# Nanobody mutations at the surface of a DprA winged helix domain

Target, from a DprA winged helix domain-containing protein of unclassified Acidobacteriota: MQAEKPEAEQRNLLVAAALNGSEKKLYELLNTEEPLVIDDIVERSGLNSSEVLATLFTLEMKGIIRQLPGKQFSKVLL

Starting nanobody: QVQLVESGGGLVQAGDSLTLSCAASGRTDYIIIVGWFRQHPGKEREFVASISWIGGTTYYADSVKGRFTISRDDVKNMVYLQMNSLKPEDTAVYYCAAVLPRREGDVRRLYLYWGQGTQVTVSS

Predicted starting complex, target first:
Amino acid sequence: MQAEKPEAEQRNLLVAAALNGSEKKLYELLNTEEPLVIDDIVERSGLNSSEVLATLFTLEMKGIIRQLPGKQFSKVLL
Amino acid sequence: QVQLVESGGGLVQAGDSLTLSCAASGRTDYIIIVGWFRQHPGKEREFVASISWIGGTTYYADSVKGRFTISRDDVKNMVYLQMNSLKPEDTAVYYCAAVLPRREGDVRRLYLYWGQGTQVTVSS
Repeated sequence: MQAEKPEAEQRNLLVAAALNGSEKKLYELLNTEEPLVIDDIVERSGLNSSEVLATLFTLEMKGIIRQLPGKQFSKVLL
Repeated sequence: QVQLVESGGGLVQAGDSLTLSCAASGRTDYIIIVGWFRQHPGKEREFVASISWIGGTTYYADSVKGRFTISRDDVKNMVYLQMNSLKPEDTAVYYCAAVLPRREGDVRRLYLYWGQGTQVTVSS
């Protein structure tokens, strides 16, 4: 927490604010280092599979997450 | 690269309304979100409101919720901040900010871009 500069904090705040409830939930589950597979995302989020897929698609179109081989997803670097 | 230019600031009285504008130019098709921040004298910039480029999701700081409204005009690439029921504590320099991705080698990173700010002064 203390390692982030004020401008990075402001950027991160705006990114989070760009997201609706489901998008924010999935975005907060993901990280930049360890991609998650769709099945794990469904389990951890509590959302159904179709909602997860649609939400991941929207997040990817917004440019803040990326898909990796093996149906894995991670955040774009901050 | 994006350029942001704020306008609409000025001196008003408590209870008045004022509309700020943020004109975006450049790589506007890559914008993820636009927000307004404000900076009181001697303090760090604080978040005010934001609107996502895709979906139009809005979010407000508690201190302005119910009084301020953020909106956008897709045709003109404009973002507006309608400020109603202004209070002396709303006095600040208001900055428009945008988040866009940029490619750095093999990766993409999210960058924050700022306008130059517009002064809002609310006298009692």

The site had three parts: a face of the target's N-terminal helix from E7 to A18, a patch around K62 and I64 where a later helix gives way to a loop, and the hydrophobic C-terminal tail of V76, L77 and L78. Numbering is sequential along each chain, with no antibody scheme applied.

In the starting model, binder I33, F37, F47 and V99 surrounded target L14, while L112 and W114 met the helix near E7 and Q10. Binder S52 and Y59 covered target A18 and A17, respectively, and binder I32 and I54 reached the patch. CDR3 residues V107, R109 and L110 ran along the tail.

All structures and binding effects described here were computed, and would need experiments to confirm them. Each candidate was compared with the template, meaning the best design up to that point.

## CDR3 along the tail and the N-terminal helix

The first candidate, V to L at position 107, was a poorer predicted binder than the starting template. This CDR3 valine had rested against target L77. Leucine is also hydrophobic, but it is longer and branches farther from the backbone, so shape may have mattered. The candidate gave no reliable pose in which to check that idea.

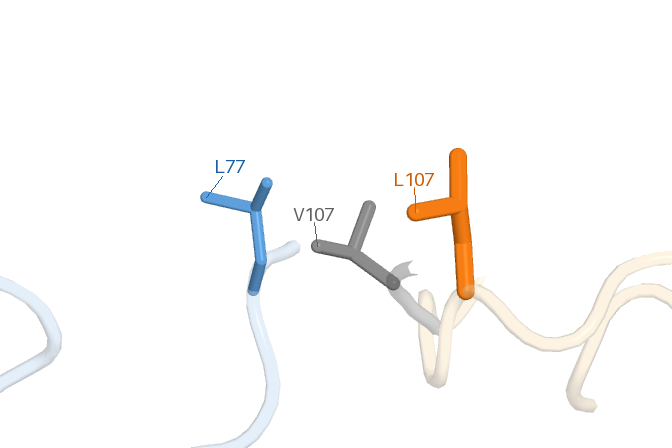
V to L at position 107 beside target L77, with the old side chain in gray, the new one in orange and the target residue in blue. These views use one predicted model apiece and draw its polar contacts as dashes; the text goes by what most predictions agree on, which may be fewer bonds.

V to Y at position 107 reduced predicted binding too. A large aromatic ring replaced the compact side chain next to target L77, and the complex could not be modelled with confidence. Together with the leucine result, this suggested that extra bulk was poorly tolerated here.

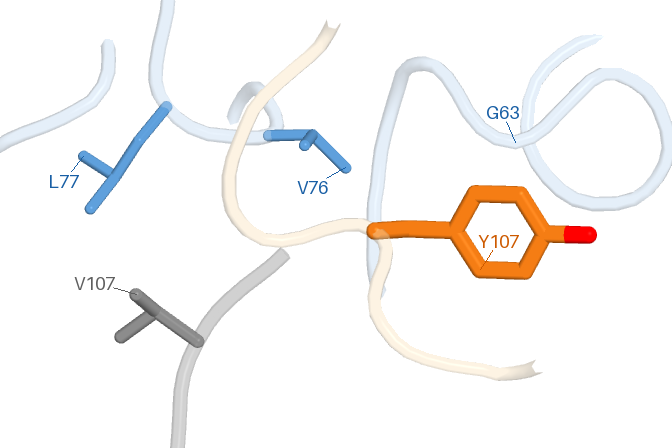
V to Y at position 107, laid onto the template's pose, with target G63, V76 and L77.

With V to M at position 99, predicted binding was reduced. V99, near the start of CDR3, had lain against target R11 and L14. A long, flexible methionine may have fitted the helix surface less neatly than valine, though its placement was too uncertain to assign contacts.

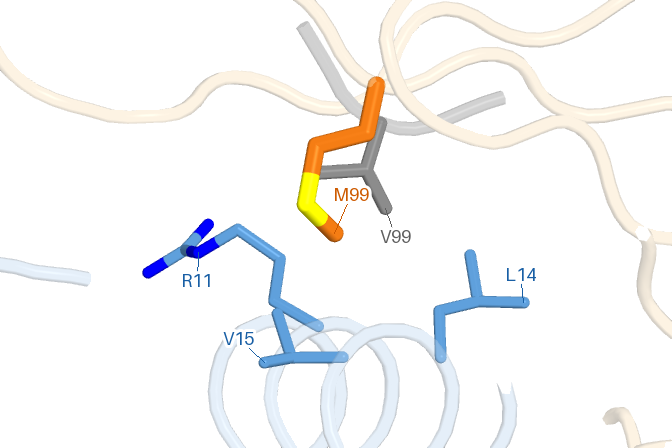
V to M at position 99, with target R11, L14 and V15.

The mutation L to Y at position 112 made a poorer predicted binder. The CDR3 leucine had contacted target E7, Q10 and R11, whose polar tips sit on carbon stems that can support an aliphatic side chain. A rigid ring perhaps suited those stems less well, but no dependable pose emerged.

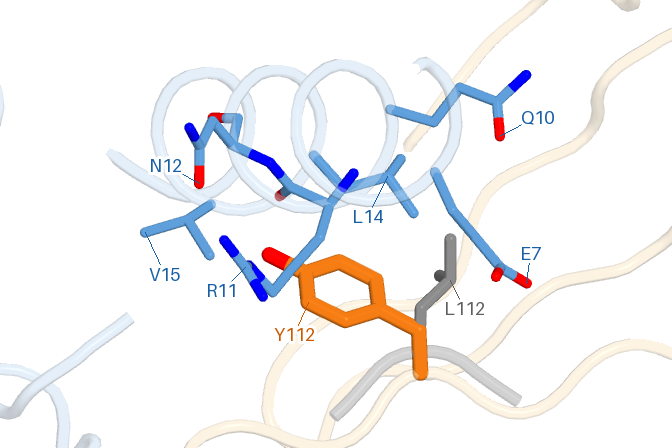
L to Y at position 112, laid onto the template's pose, with target E7, Q10, R11, N12, L14 and V15.

## The CDR loops around target A18 and K62

I to V at position 33 gave a far better predicted binder. In CDR1, the isoleucine had touched target L14, A17 and A18; valine kept L14 and A18 and gave up A17. Removing a methylene group while keeping the branched, nonpolar shape may have let the helix settle more comfortably against the nanobody. This candidate became the template.

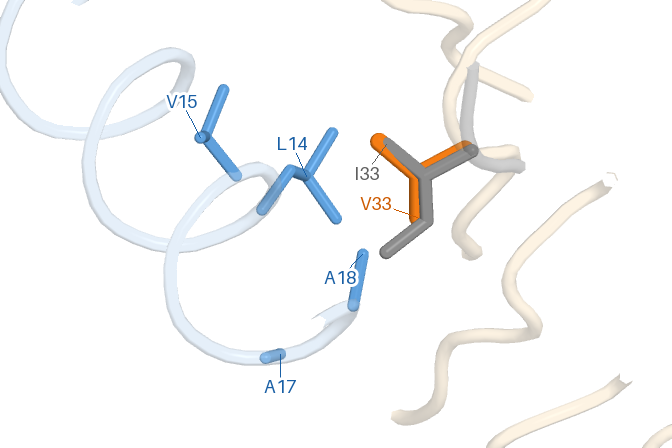
I to V at position 33, with target L14, V15, A17 and A18.

Predicted binding was reduced by I to W at position 54. The CDR2 isoleucine had leaned on target M61 and K62, whereas tryptophan found no stable partner. Binder T57 also lost contact with target A18, and binder R109 stopped packing against target L78. On this template, the large ring apparently gave up a useful contact without supplying a replacement.

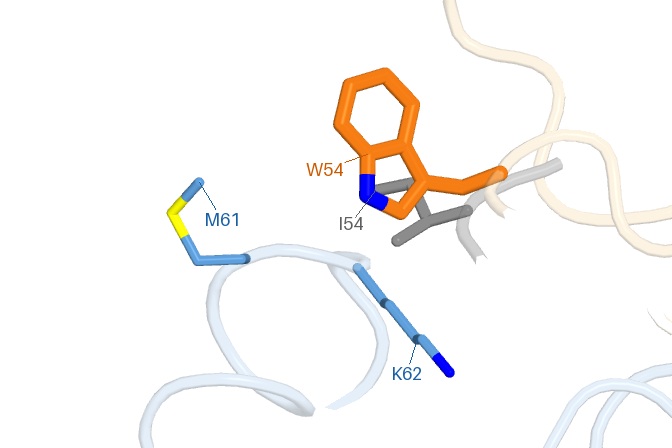
I to W at position 54, with target M61 and K62.

The candidate carrying P to V at position 101 was a better predicted binder. The CDR3 proline had made no lasting contact, and valine only grazed target G63. Elsewhere, binder V99 gained target V15, while binder W114 lost its hydrogen bond to target E7. So faint a direct contact suggested an indirect benefit, perhaps from releasing proline's constraint on the loop backbone. V101 joined V33 in the template.

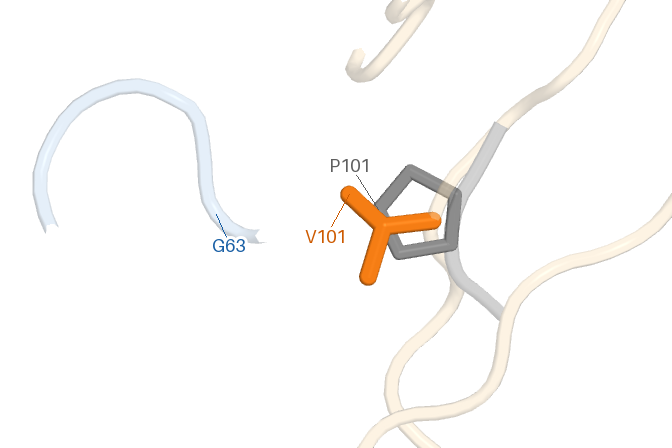
P to V at position 101, with target G63.

T to F at position 57 left predicted binding essentially unchanged. The CDR2 threonine had brushed target A17 and A18, and phenylalanine made firmer contact with A18. An alanine offers a ring little surface to cover, which may be why no clear benefit followed. The template kept T57.

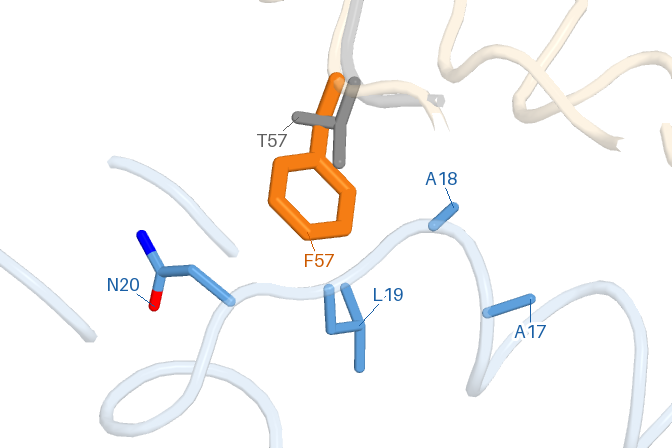
T to F at position 57, with target A17, A18, L19 and N20.

After S to Y at position 50, predicted binding was greatly reduced. This CDR2 serine had been in only marginal contact with target L14 and A17, and the tyrosine candidate could not be placed reliably. The space beside the helix was probably too small for a ring: a light contact need not mean there is room to fill.

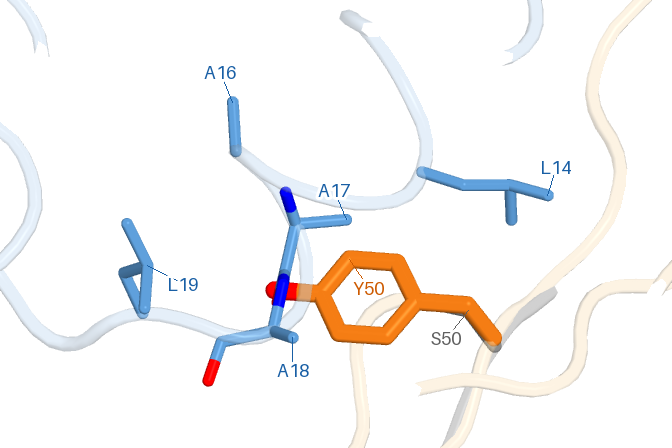
S to Y at position 50, laid onto the template's pose, with target L14, A16, A17, A18 and L19.

I to N at position 32 produced a far poorer predicted binder. The CDR1 isoleucine had made a hydrophobic contact with target I64, which asparagine traded for a hydrogen bond to the backbone of target K62. Binder F37 and V101 gained packing with target L13 and G63, respectively, and binder R108 bonded to the backbone of target I65. These additions apparently could not offset the loss of a nonpolar partner for I64.

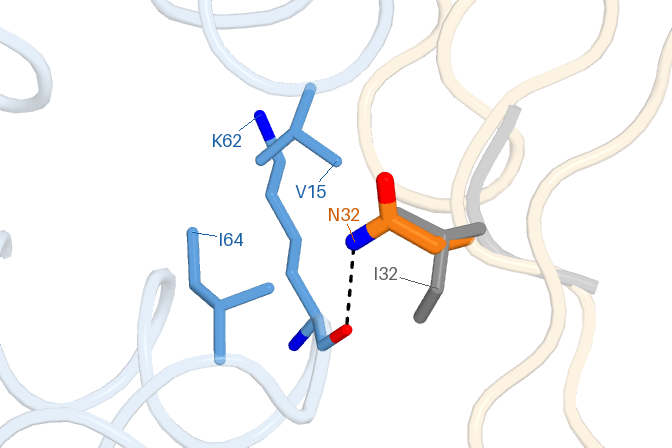
I to N at position 32, with target V15, K62 and I64.

## The helix face from target E7 to A18

Predicted binding was sharply reduced by A to V at position 97. At the base of CDR3, alanine had only just reached target L14. Valine packed against it, and binder R108 gained a hydrogen bond to the backbone of target I65. These contacts did not explain the result, although crowding near L14 or within the nanobody was a possibility.

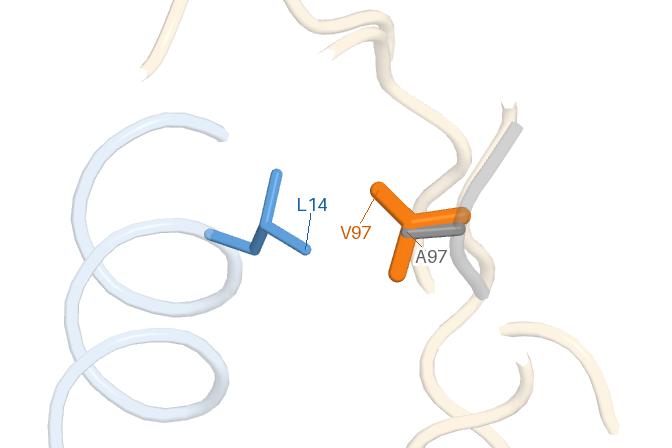
A to V at position 97, with target L14.

The next candidate, S to D at position 52, was a poorer predicted binder. The CDR2 serine had sat against target A18. Aspartate instead formed a salt bridge with target K62, and binder I54 lost its packing on that lysine. A carboxylate is costly to strip of water, and the charge pair may not have repaid both that cost and the lost packing.

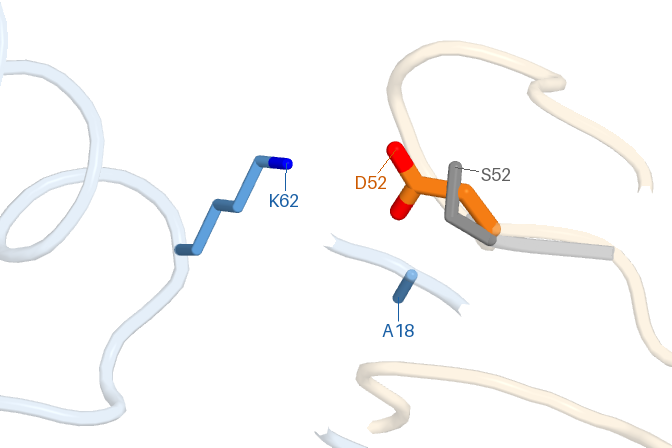
S to D at position 52, with target A18 and K62.

V to G at position 99 greatly reduced predicted binding. In this template, valine had contacted target R11, L14 and V15; glycine removed the side chain and left no trustworthy pose. Lost hydrophobic surface and a looser backbone were both plausible causes. Since methionine had also fared worse, the position seemed to favor something close to valine in size and shape.

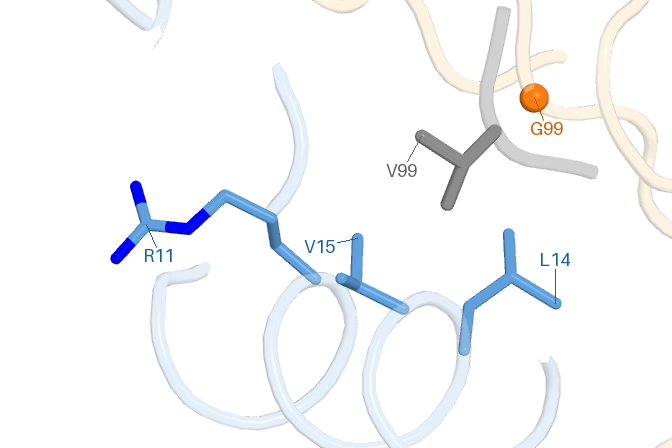
V to G at position 99, with target R11, L14 and V15.

L to Y at position 112, now on the template carrying V33 and V101, gave a far poorer predicted binder. Leucine had still lain across target E7, Q10 and R11, and the tyrosine complex was again uncertain. A loss in both backgrounds pointed to a local preference for the smaller, aliphatic side chain.

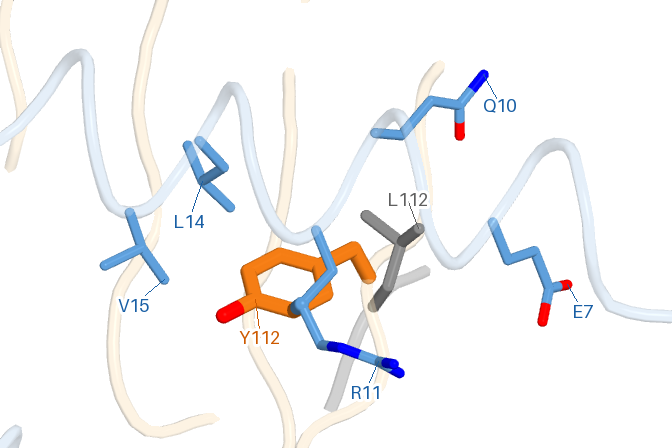
L to Y at position 112, with target E7, Q10, R11, L14 and V15.

With S to W at position 52, predicted binding was strongly reduced. Tryptophan kept serine's contact with target A18, hydrogen bonded to its backbone and reached target K62 and I64. Binder Y59 also gained target A18, L19 and N20. However, binder I32, F37 and F47 lost target I64, Q10 and L13, respectively. The ring seemed to win its local contacts by shifting the wider interface. Like aspartate, it disturbed packing that the small serine had allowed.

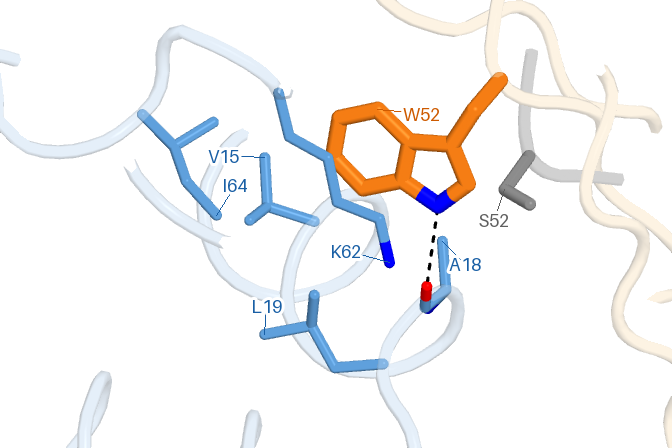
S to W at position 52, with target V15, A18, L19, K62 and I64.

## CDR1 and CDR2 at the helix ends

I to V at position 32 improved predicted binding. Valine preserved the hydrophobic contact with target I64 that asparagine had lost. Nearby, binder Y30 gained packing against target M61 and G63, along with a hydrogen bond to the M61 backbone. The shorter side chain may have let CDR1 approach the patch more closely. V32 was carried forward with V33 and V101.

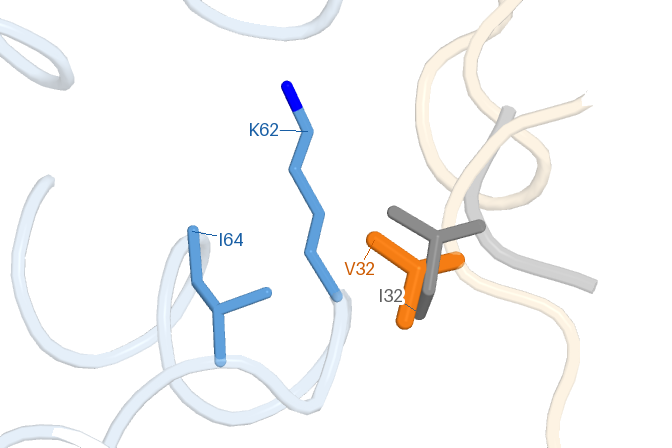
I to V at position 32, with target K62 and I64.

On the updated template, T to F at position 57 again left predicted binding about the same. Threonine now rested on target A18, and phenylalanine extended that contact to L19 and N20. Binder F47 gained target A17, but binder Y30 lost its packing against target M61. The gains and the loss may have cancelled, and T57 stayed.

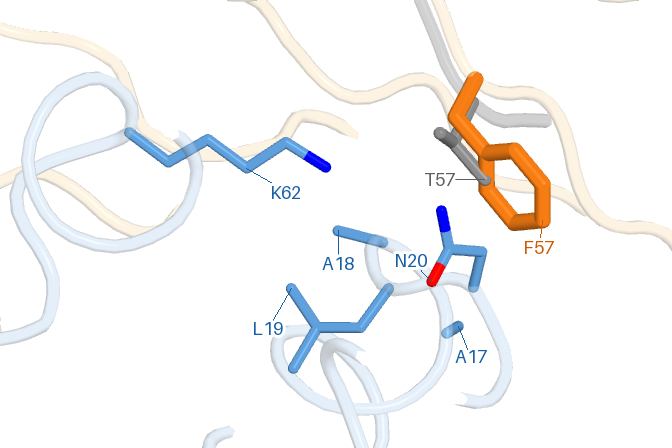
T to F at position 57, with target A17, A18, L19, N20 and K62.

Predicted binding was effectively unchanged when I to W at position 54 was repeated. This time tryptophan retained isoleucine's contacts with target M61 and K62 and added target F57 and T58, while the binder's own T57 again lost target A18. The ring's fit appeared to depend on the surrounding loops, but it surpassed isoleucine in neither background and was not kept.

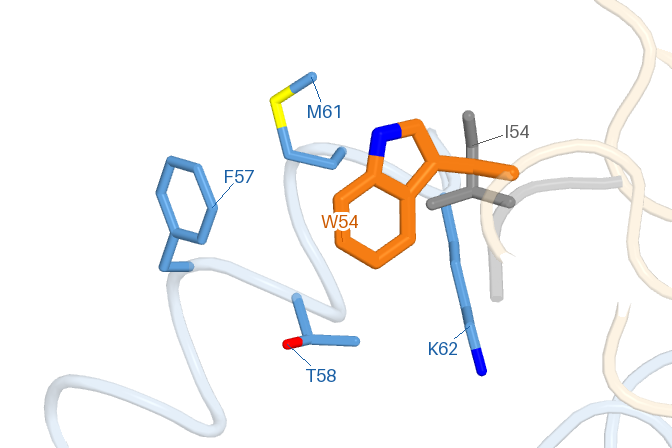
I to W at position 54, with target F57, T58, M61 and K62.

Y to F at position 59 yielded a comparable predicted binder. Either ring at this CDR2 position lay against target A17, suggesting that the hydroxyl contributed little. Binder R108 came close to the similarly charged target R66, with no evident net penalty. The template retained Y59.

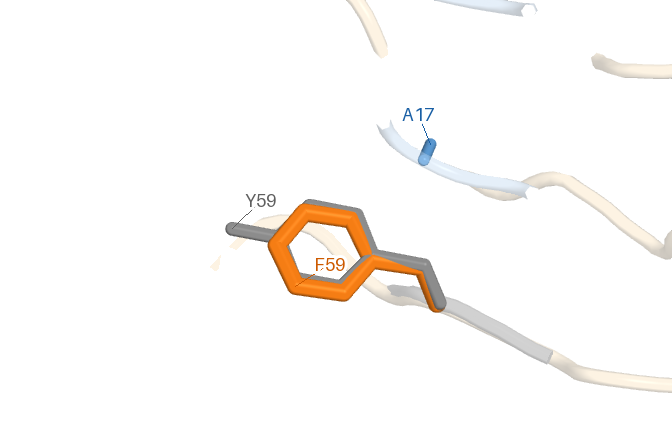
Y to F at position 59, with target A17.

## The whole interface

The best design overall carried I to V at positions 32 and 33 and P to V at position 101. It was a far better predicted binder than the starting nanobody, and its interface was modelled with confidence.

Final nanobody: QVQLVESGGGLVQAGDSLTLSCAASGRTDYIVVVGWFRQHPGKEREFVASISWIGGTTYYADSVKGRFTISRDDVKNMVYLQMNSLKPEDTAVYYCAAVLVRREGDVRRLYLYWGQGTQVTVSS

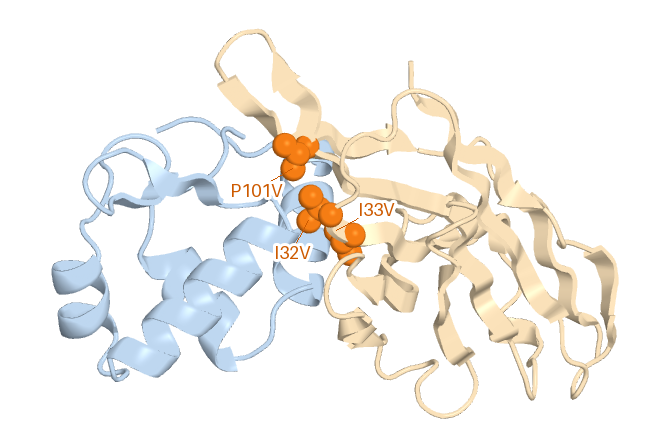
The final complex, with the target in pale blue, the binder in pale orange and the side chains that differ from the start as orange spheres.

The predictions favored a close-fitting hydrophobic surface around target L14, built from binder V33 and V99 and the framework rings F37 and F47. Binder L112 and W114 continued that surface toward target Q10. At the patch from target M61 to I64, compact nonpolar residues served well: valine at binder positions 32 and 101 and isoleucine at 54, with Y30 adding packing and a hydrogen bond to the target backbone. Binder residues 107 to 110 held the tail through packing and hydrogen bonds to the backbone of target L77 and L78, with valine preferred among the residues tried at 107. Positions 30, 37, 47, 108 to 110 and 114 were never varied, so their roles rested on the modelled contacts alone.

The predictions also favored keeping the small S50, S52 and A97, while phenylalanine at 57 or 59 made little difference. They argued against larger side chains at 97, 99 and 107, rings at 50, 52 and 112, glycine at 99, and trading packing for a polar interaction at 32 or 52. Added contacts often came with poorer predicted binding, and this target was best matched by compact, branched hydrophobic side chains that appeared to leave their neighbors room to fit.